Side-chain chemistry of a minibinder directed at a SUKH-3 domain

A surface that mixes nonpolar side chains with charges and exposed backbone poses a problem of matching. A binder must cover the nonpolar parts closely while supplying partners for the polar groups it shields from water. The site considered here, on a SUKH-3 domain-containing protein from Actinomycetes, is of this kind: its strands and loops place tryptophan, leucine and valine among arginine, lysine and aspartate.

The target sequence, which may be one domain of the protein, is: MRGPWRMRFAEAGLIMHEAAERFLAEFGGLYVNVHGPGISVARTPFEFDPELLIGEEDRFTAWSEEIGRHIFPLGELDEGRHDLGIDEFSEIYLVDRWAATFGRMPQAMENLVLGVKPRRLTG

The starting design, a helical minibinder of 63 residues, is: VSDRDIDYVADVLHREFGIDPADAREIVAEWLEEHGVDEFDVSFLDYDLRQSLADAVRAEIRR

Predicted complex (target, then binder):
Amino acid sequence: MRGPWRMRFAEAGLIMHEAAERFLAEFGGLYVNVHGPGISVARTPFEFDPELLIGEEDRFTAWSEEIGRHIFPLGELDEGRHDLGIDEFSEIYLVDRWAATFGRMPQAMENLVLGVKPRRLTG
Amino acid sequence: VSDRDIDYVADVLHREFGIDPADAREIVAEWLEEHGVDEFDVSFLDYDLRQSLADAVRAEIRR
Repeated sequence: MRGPWRMRFAEAGLIMHEAAERFLAEFGGLYVNVHGPGISVARTPFEFDPELLIGEEDRFTAWSEEIGRHIFPLGELDEGRHDLGIDEFSEIYLVDRWAATFGRMPQAMENLVLGVKPRRLTG
Repeated sequence: VSDRDIDYVADVLHREFGIDPADAREIVAEWLEEHGVDEFDVSFLDYDLRQSLADAVRAEIRR
């Protein structure tokens, strides 16, 4: 059974769509501890655990509306510096004061592991 | 750039180059402004820029 985060996110209007469910069934709880030079940026650790993003719901709803997608919380990049999310098409995002994309799965996972700079969506 | 951005960069310099964040913060703030680094790029600085910044901070601390 998943933790209490599913209900908290649903109360905020963040409904776990099928792409998020499949992603978290396969990768939920994974911590990837990478470091060092990457293809275009340094490789940094990342973790898939939506519980880490309890309290950040408004950021996800705001960016979902701005981008026109349903971005569900996944976890964190760089020890909590940036929030990771997934939309209904399996596109992986960073959301902060800006939003950026790693593209769709499975390429997005390769980009995270290999240190590819995400593409900024707003600026 | 924000205080959050400056704190992040100072922490990177501490972790990667052993520079004391207290000594680095003001120099980092000036460097980021002089080089026009925006809030997205500050999060994804490549290794060469980090090295250049560390060198600049070390030189300034020695003065």

Every structure and effect on binding described here is a computed estimate, presumably reasonable, and none has been measured. Each round alters the parent sequence, meaning the best design so far, and is judged against it.

In the starting model, the binder's F40 and F44 lie against the target's W98, K117 and P118. Around them, the binder's D5 and E39 form salt bridges with target R97, its D38 with target R120, and its D41 with target K117.

The first round introduces V12L in helix 1, and predicted binding strength seems higher than for the parent sequence. Neither valine nor leucine holds a steady contact with the target, so any benefit is probably indirect, perhaps through leucine's greater bulk or its preference for helices. Elsewhere, the binder's S43 and Y47 come to rest on target H82 and P37 respectively, while its E39 trades the salt bridge with target R97 for a backbone hydrogen bond to target W98. V12L is carried forward.

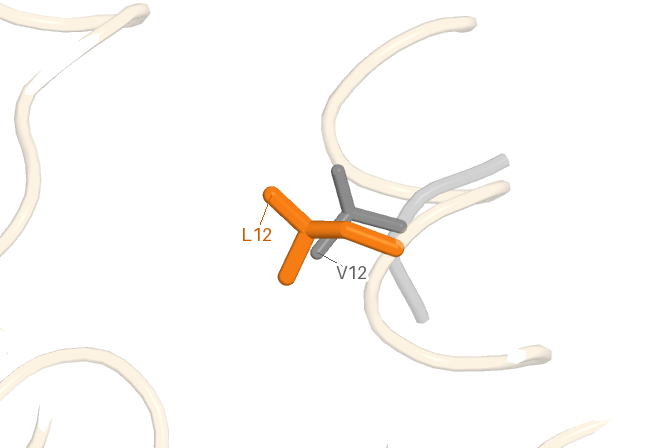
V12L, with no target residue near enough to draw; in the close-ups the old side chain is gray, the new one orange and target residues blue. Only one of the repeated predictions is pictured each time, with dashes for its possible hydrogen bonds; the text counts only contacts that most of the models share.

Bearing the F40S substitution in helix 3, the binder of round 2 is predicted to bind the target much less strongly. The phenylalanine lies against target W98, A100, K117, P118 and R120, where a broad ring can cover both nonpolar residues and the hydrocarbon stems of basic ones. Serine is small and polar, and the variant cannot be placed reliably on the target, plausibly because that cover is gone.

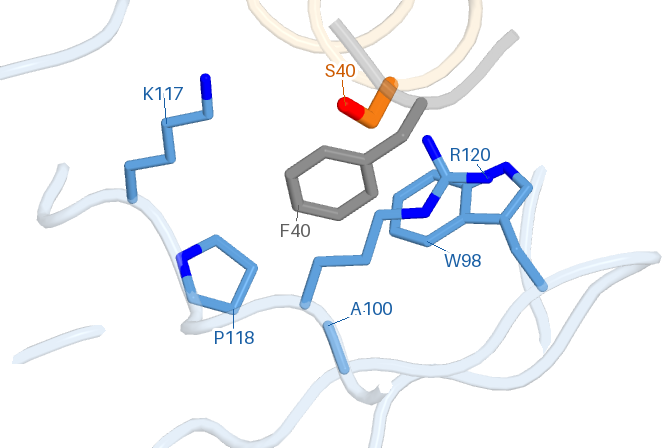
F40S with target W98, A100, K117, P118 and R120.

In round 3, there is reason to expect that D5H, in helix 1, makes binding weaker. In the parent sequence the aspartate pairs with target R81 and R97. Histidine, mostly neutral, is a poor substitute between two positive charges, which may be why no trustworthy arrangement of the complex emerges.

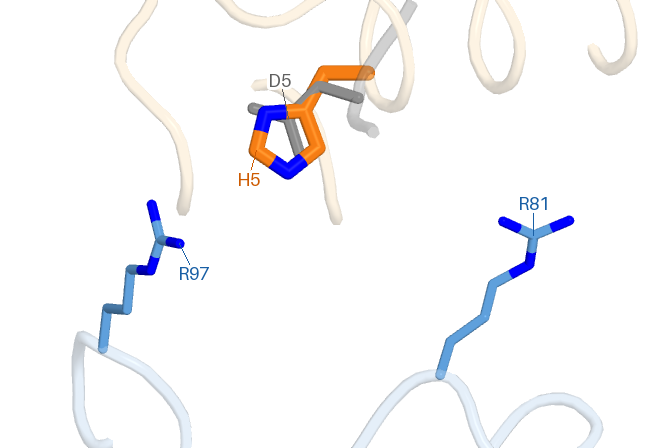
D5H with target R81 and R97.

With D46Y in round 4, predicted binding worsens. This loop aspartate only grazes target S40 and V41, and the tyrosine variant has no dependable modelled position. A bulky ring might crowd the interface or disturb the binder's loop, but such faint contacts do not settle the cause.

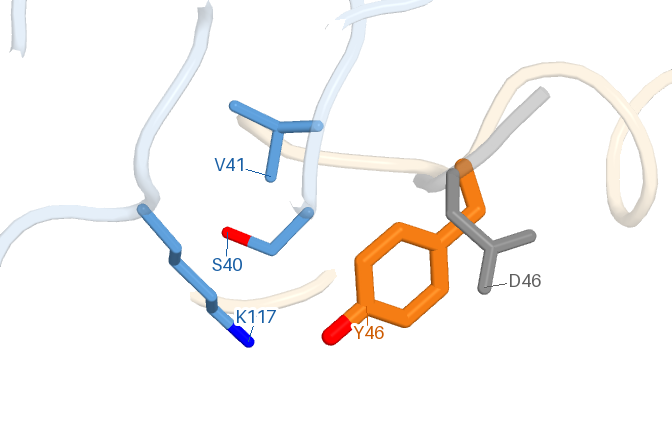
D46Y with target S40, V41 and K117.

The computed effect of F40M in round 5 is strongly negative. Methionine keeps the nonpolar character of the residue facing target W98 and P118, yet, as with serine, the binder's placement becomes uncertain. Together the variants suggest that hydrophobicity is insufficient here and that the flat, rigid ring matters.

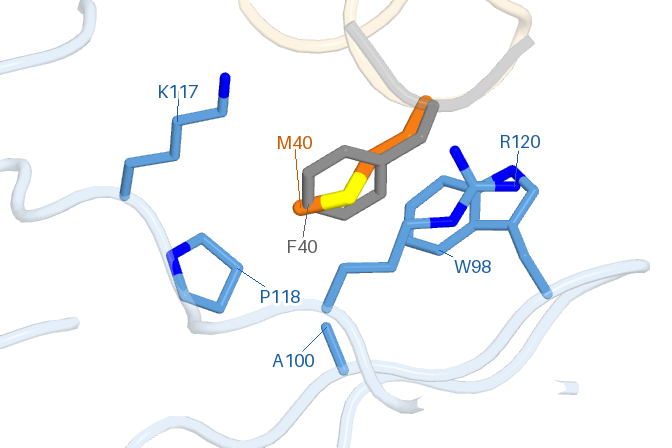
F40M with target W98, A100, K117, P118 and R120.

For Y47N in helix 4, tested in round 6, predicted binding is much higher. Tyrosine leans on target G36 and P37. Asparagine instead hydrogen-bonds to the backbone of target G38 and I39 and sits against target S40, with which it also forms a backbone-to-backbone hydrogen bond. A short amide can both donate and accept hydrogen bonds, so it probably suits this exposed loop backbone better than a large ring does. The binder's Y8 and E16 also gain packing on target D78 and P37 respectively, although the salt bridges from its R4 to target D96 and from its D5 to target R97 are lost. Y47N joins the parent sequence.

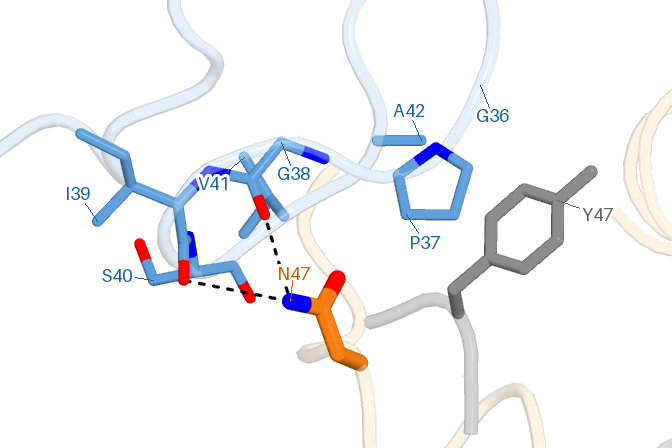
Y47N with the target stretch from G36 to A42.

Round 7 combines Y8E in helix 1 with S43E in helix 3, and modelled binding strength seems far lower than for the parent sequence. The tyrosine packs on target D78 and R81 and hydrogen-bonds to D78, whereas E8 keeps only R81, now with a salt bridge. The serine hydrogen-bonds to target R81 and H82; E43 retains H82 and reaches target W98, but brings its negative charge close to target D78. Both the missing ring and this repulsion could contribute, and this round alone cannot separate them.

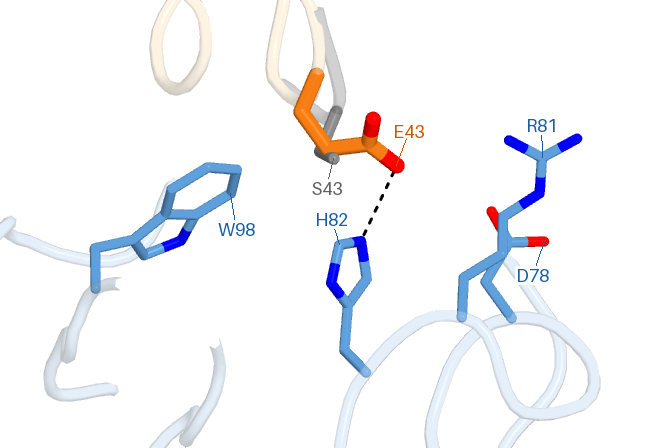
S43E with target D78, R81, H82 and W98.

Bearing F44L, the binder of round 8 is expected to bind far less strongly. From the loop after helix 3, the phenylalanine reaches target V41, L77, L94, W98, K117 and P118. Leucine retains only W98 and P118, and appears too small to fill this largely nonpolar pocket. Its neighbours suffer too: binder F40 leaves target P118, and binder S43 loses its hydrogen bond to target R81.

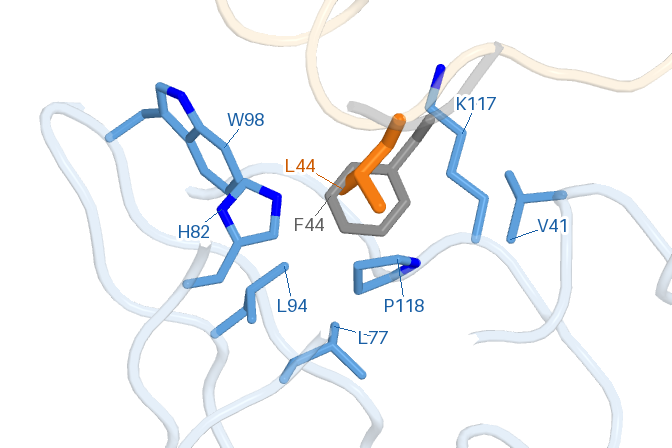
F44L with target V41, L77, H82, L94, W98, K117 and P118.

Round 9 takes S43E alone, and there is reason to expect that it makes binding weaker. The glutamate keeps serine's hydrogen bond to target H82, packs on target R81, H82 and W98, and forms salt bridges with R81 and target R97. These apparently favorable contacts do not explain the result, though binder Y8 slips off target D78, and a partly buried charge may be costly. Since the decline is smaller than in round 7, Y8E probably added a penalty of its own there.

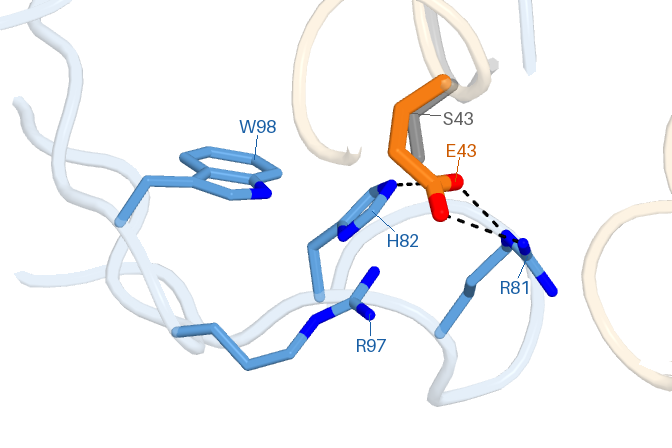
S43E with target R81, H82, R97 and W98.

With V37I in round 10, computed binding improves. The position lies in the loop before helix 3, and neither residue makes lasting contact with the target. Nearby, binder E39 gains packing on target R97 and W98, and binder F40 on target A100, so the extra carbon may help to seat that helix. V37I is retained.

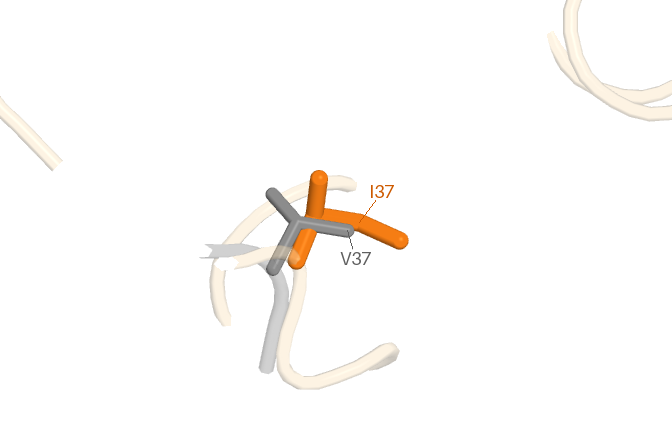
V37I, with no target residue close enough to be shown.

Round 11 applies F44L to the updated parent sequence, and its predicted effect is strongly negative. Leucine now touches target L94 as well as W98 and P118, and makes a backbone hydrogen bond to target K117, but it still misses target V41 and L77. Binder F40 and S43 again lose their links to target P118 and R81 respectively. The repetition supports the inference that this pocket needs the reach of the ring.

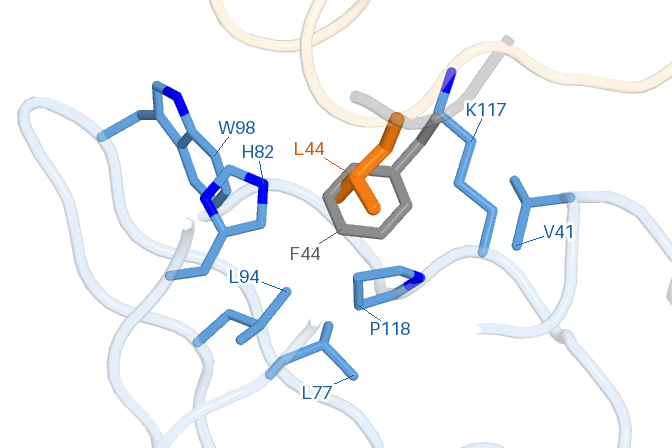
F44L with target V41, L77, H82, L94, W98, K117 and P118.

For D23E in round 12, predicted binding is about steady. The substitution lengthens an acidic side chain in helix 2 without altering its charge, and neither form engages the target consistently. The parent sequence keeps D23.

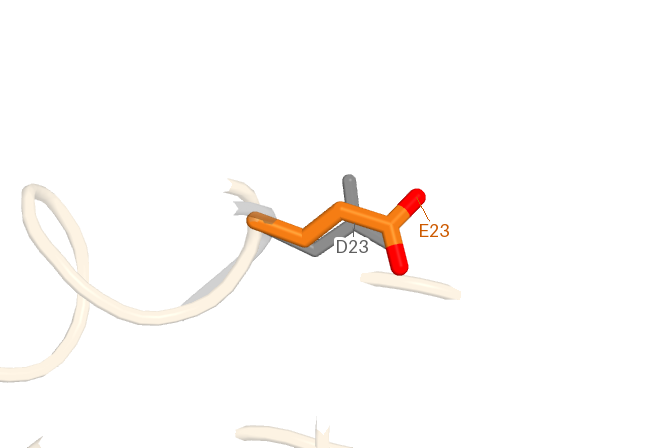
D23E, with no target residue within drawing distance.

Round 13 pairs I19L, in the loop after helix 1, with V42A, in helix 3, and modelled binding strength seems higher than for the parent sequence. Position 19 has no stable target contact before or after, and alanine gives up valine's marginal contact with target R81. The gains lie elsewhere, in salt bridges from binder R4 to target D96 and from binder R15 to target D78, while binder S43 stops packing on target H82. A small shift of helix 1 could account for this, but neither substitution can be credited individually. Both are carried forward.

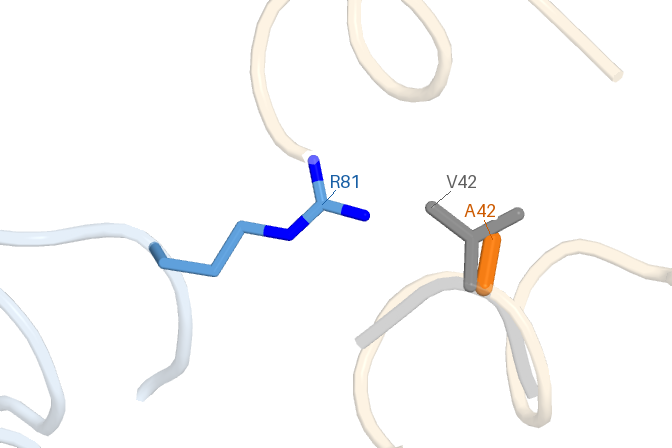
V42A with target R81.

Bearing L12E, the binder of round 14 is predicted to bind much less strongly. The leucine only brushes target T44 and D78, and glutamate holds no contact at all. Along helix 1, however, binder R4 and E16 lose their packing on target R81 and P37 respectively, and binder R15 loses its salt bridge to target D78. With valine, leucine and glutamate compared, position 12 appears to support the placement of this helix, a task better suited to a sizeable nonpolar residue than to a charge.

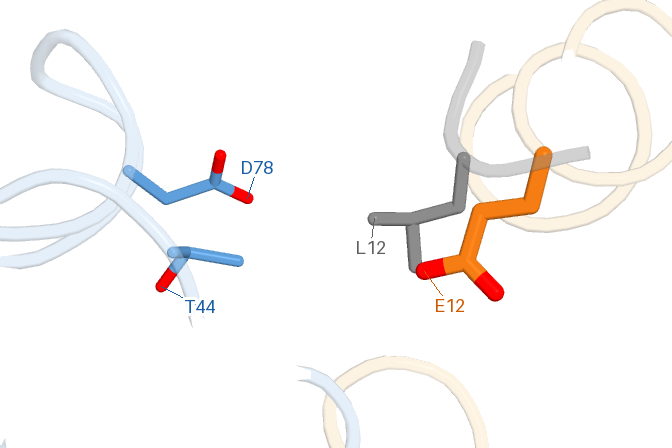
L12E with target T44 and D78.

Round 15 joins R15S to N47D, and there is reason to expect that the pair makes binding far weaker. Serine cannot replace the arginine's salt bridge with target D78. Aspartate resembles asparagine in shape but lacks the amide hydrogens that could be donated to the target backbone around G38 and I39. The variant has no reliable placement, and either change might be responsible.

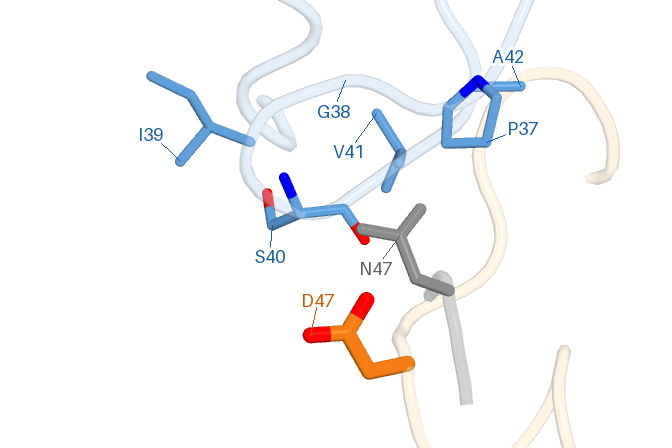
N47D, with the variant superposed on the earlier design's pose, beside target P37 to A42.

With L45I in round 16, predicted binding worsens sharply. This loop leucine makes only glancing contact with target S40, V41 and A42, too little to explain why the modelled complex becomes doubtful. Isoleucine branches closer to the backbone and may distort the loop that also carries binder F44.

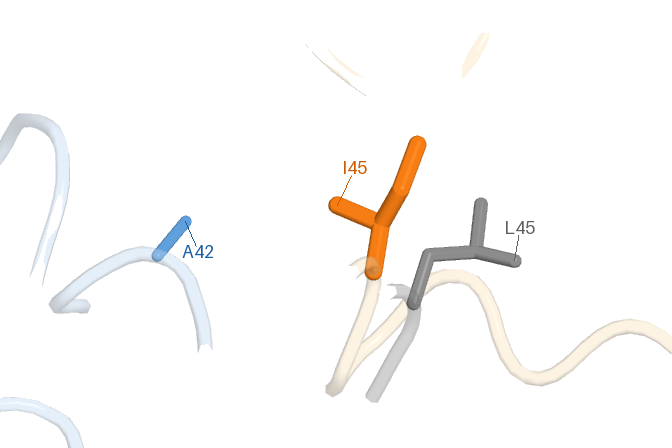
L45I with target A42.

The computed effect of R15Q in round 17 is strongly negative. Glutamine is long and polar but has no charge with which to pair with target D78, and the binder again cannot be positioned with confidence. Loss of the arginine alone could therefore account for round 15, leaving the effect of N47D unresolved.

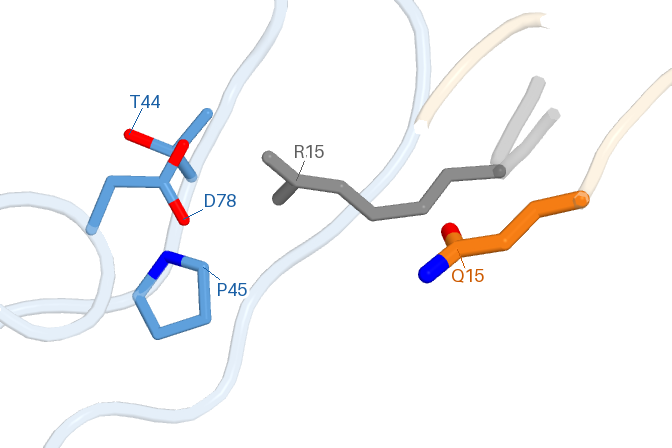
R15Q, with the variant superposed on the earlier design's pose, beside target T44, P45 and D78.

The best design overall is that of round 13, which carries V12L, I19L, V37I, V42A and Y47N. It is predicted to bind far better than the starting design, and its interface is modelled with confidence.

Its sequence is: VSDRDIDYVADLLHREFGLDPADAREIVAEWLEEHGIDEFDASFLDNDLRQSLADAVRAEIRR

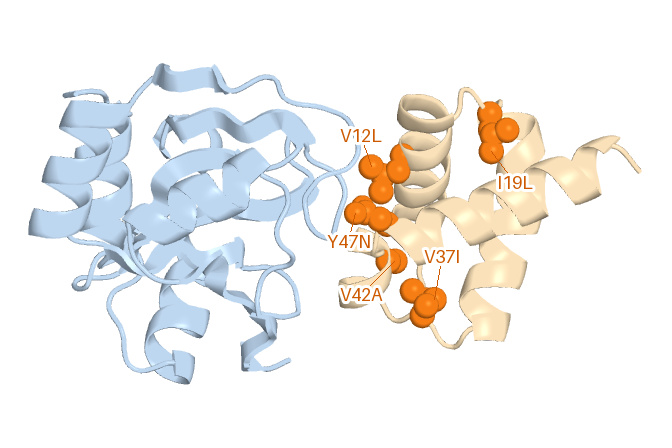
The final complex, with the target pale blue, the binder pale orange and side chains that differ from the start as orange spheres.

For this target, the predictions favor aromatic rings at binder positions 40 and 44, flanking target W98 and P118, with the latter reaching target V41, L77 and L94. They favor asparagine at binder position 47 to meet the backbone of target G38 to S40. Helix 1 is best served by aspartate at 5 near target R81, arginine at 15 opposite target D78 and, less certainly, tyrosine at 8 across both, while a small serine at 43 suits target R81 and H82. Binder D38, E39 and D41 pair with target R120, R97 and K117 respectively, though their importance is untested. Behind the contact surface, leucine at 12 and isoleucine at 37 are preferred to valine. The changes to avoid, by the same predictions, are replacing either phenylalanine with a smaller or more flexible side chain, removing the charge at 5 or 15, placing glutamate at 12 or 43, and putting isoleucine at 45 or tyrosine at 46.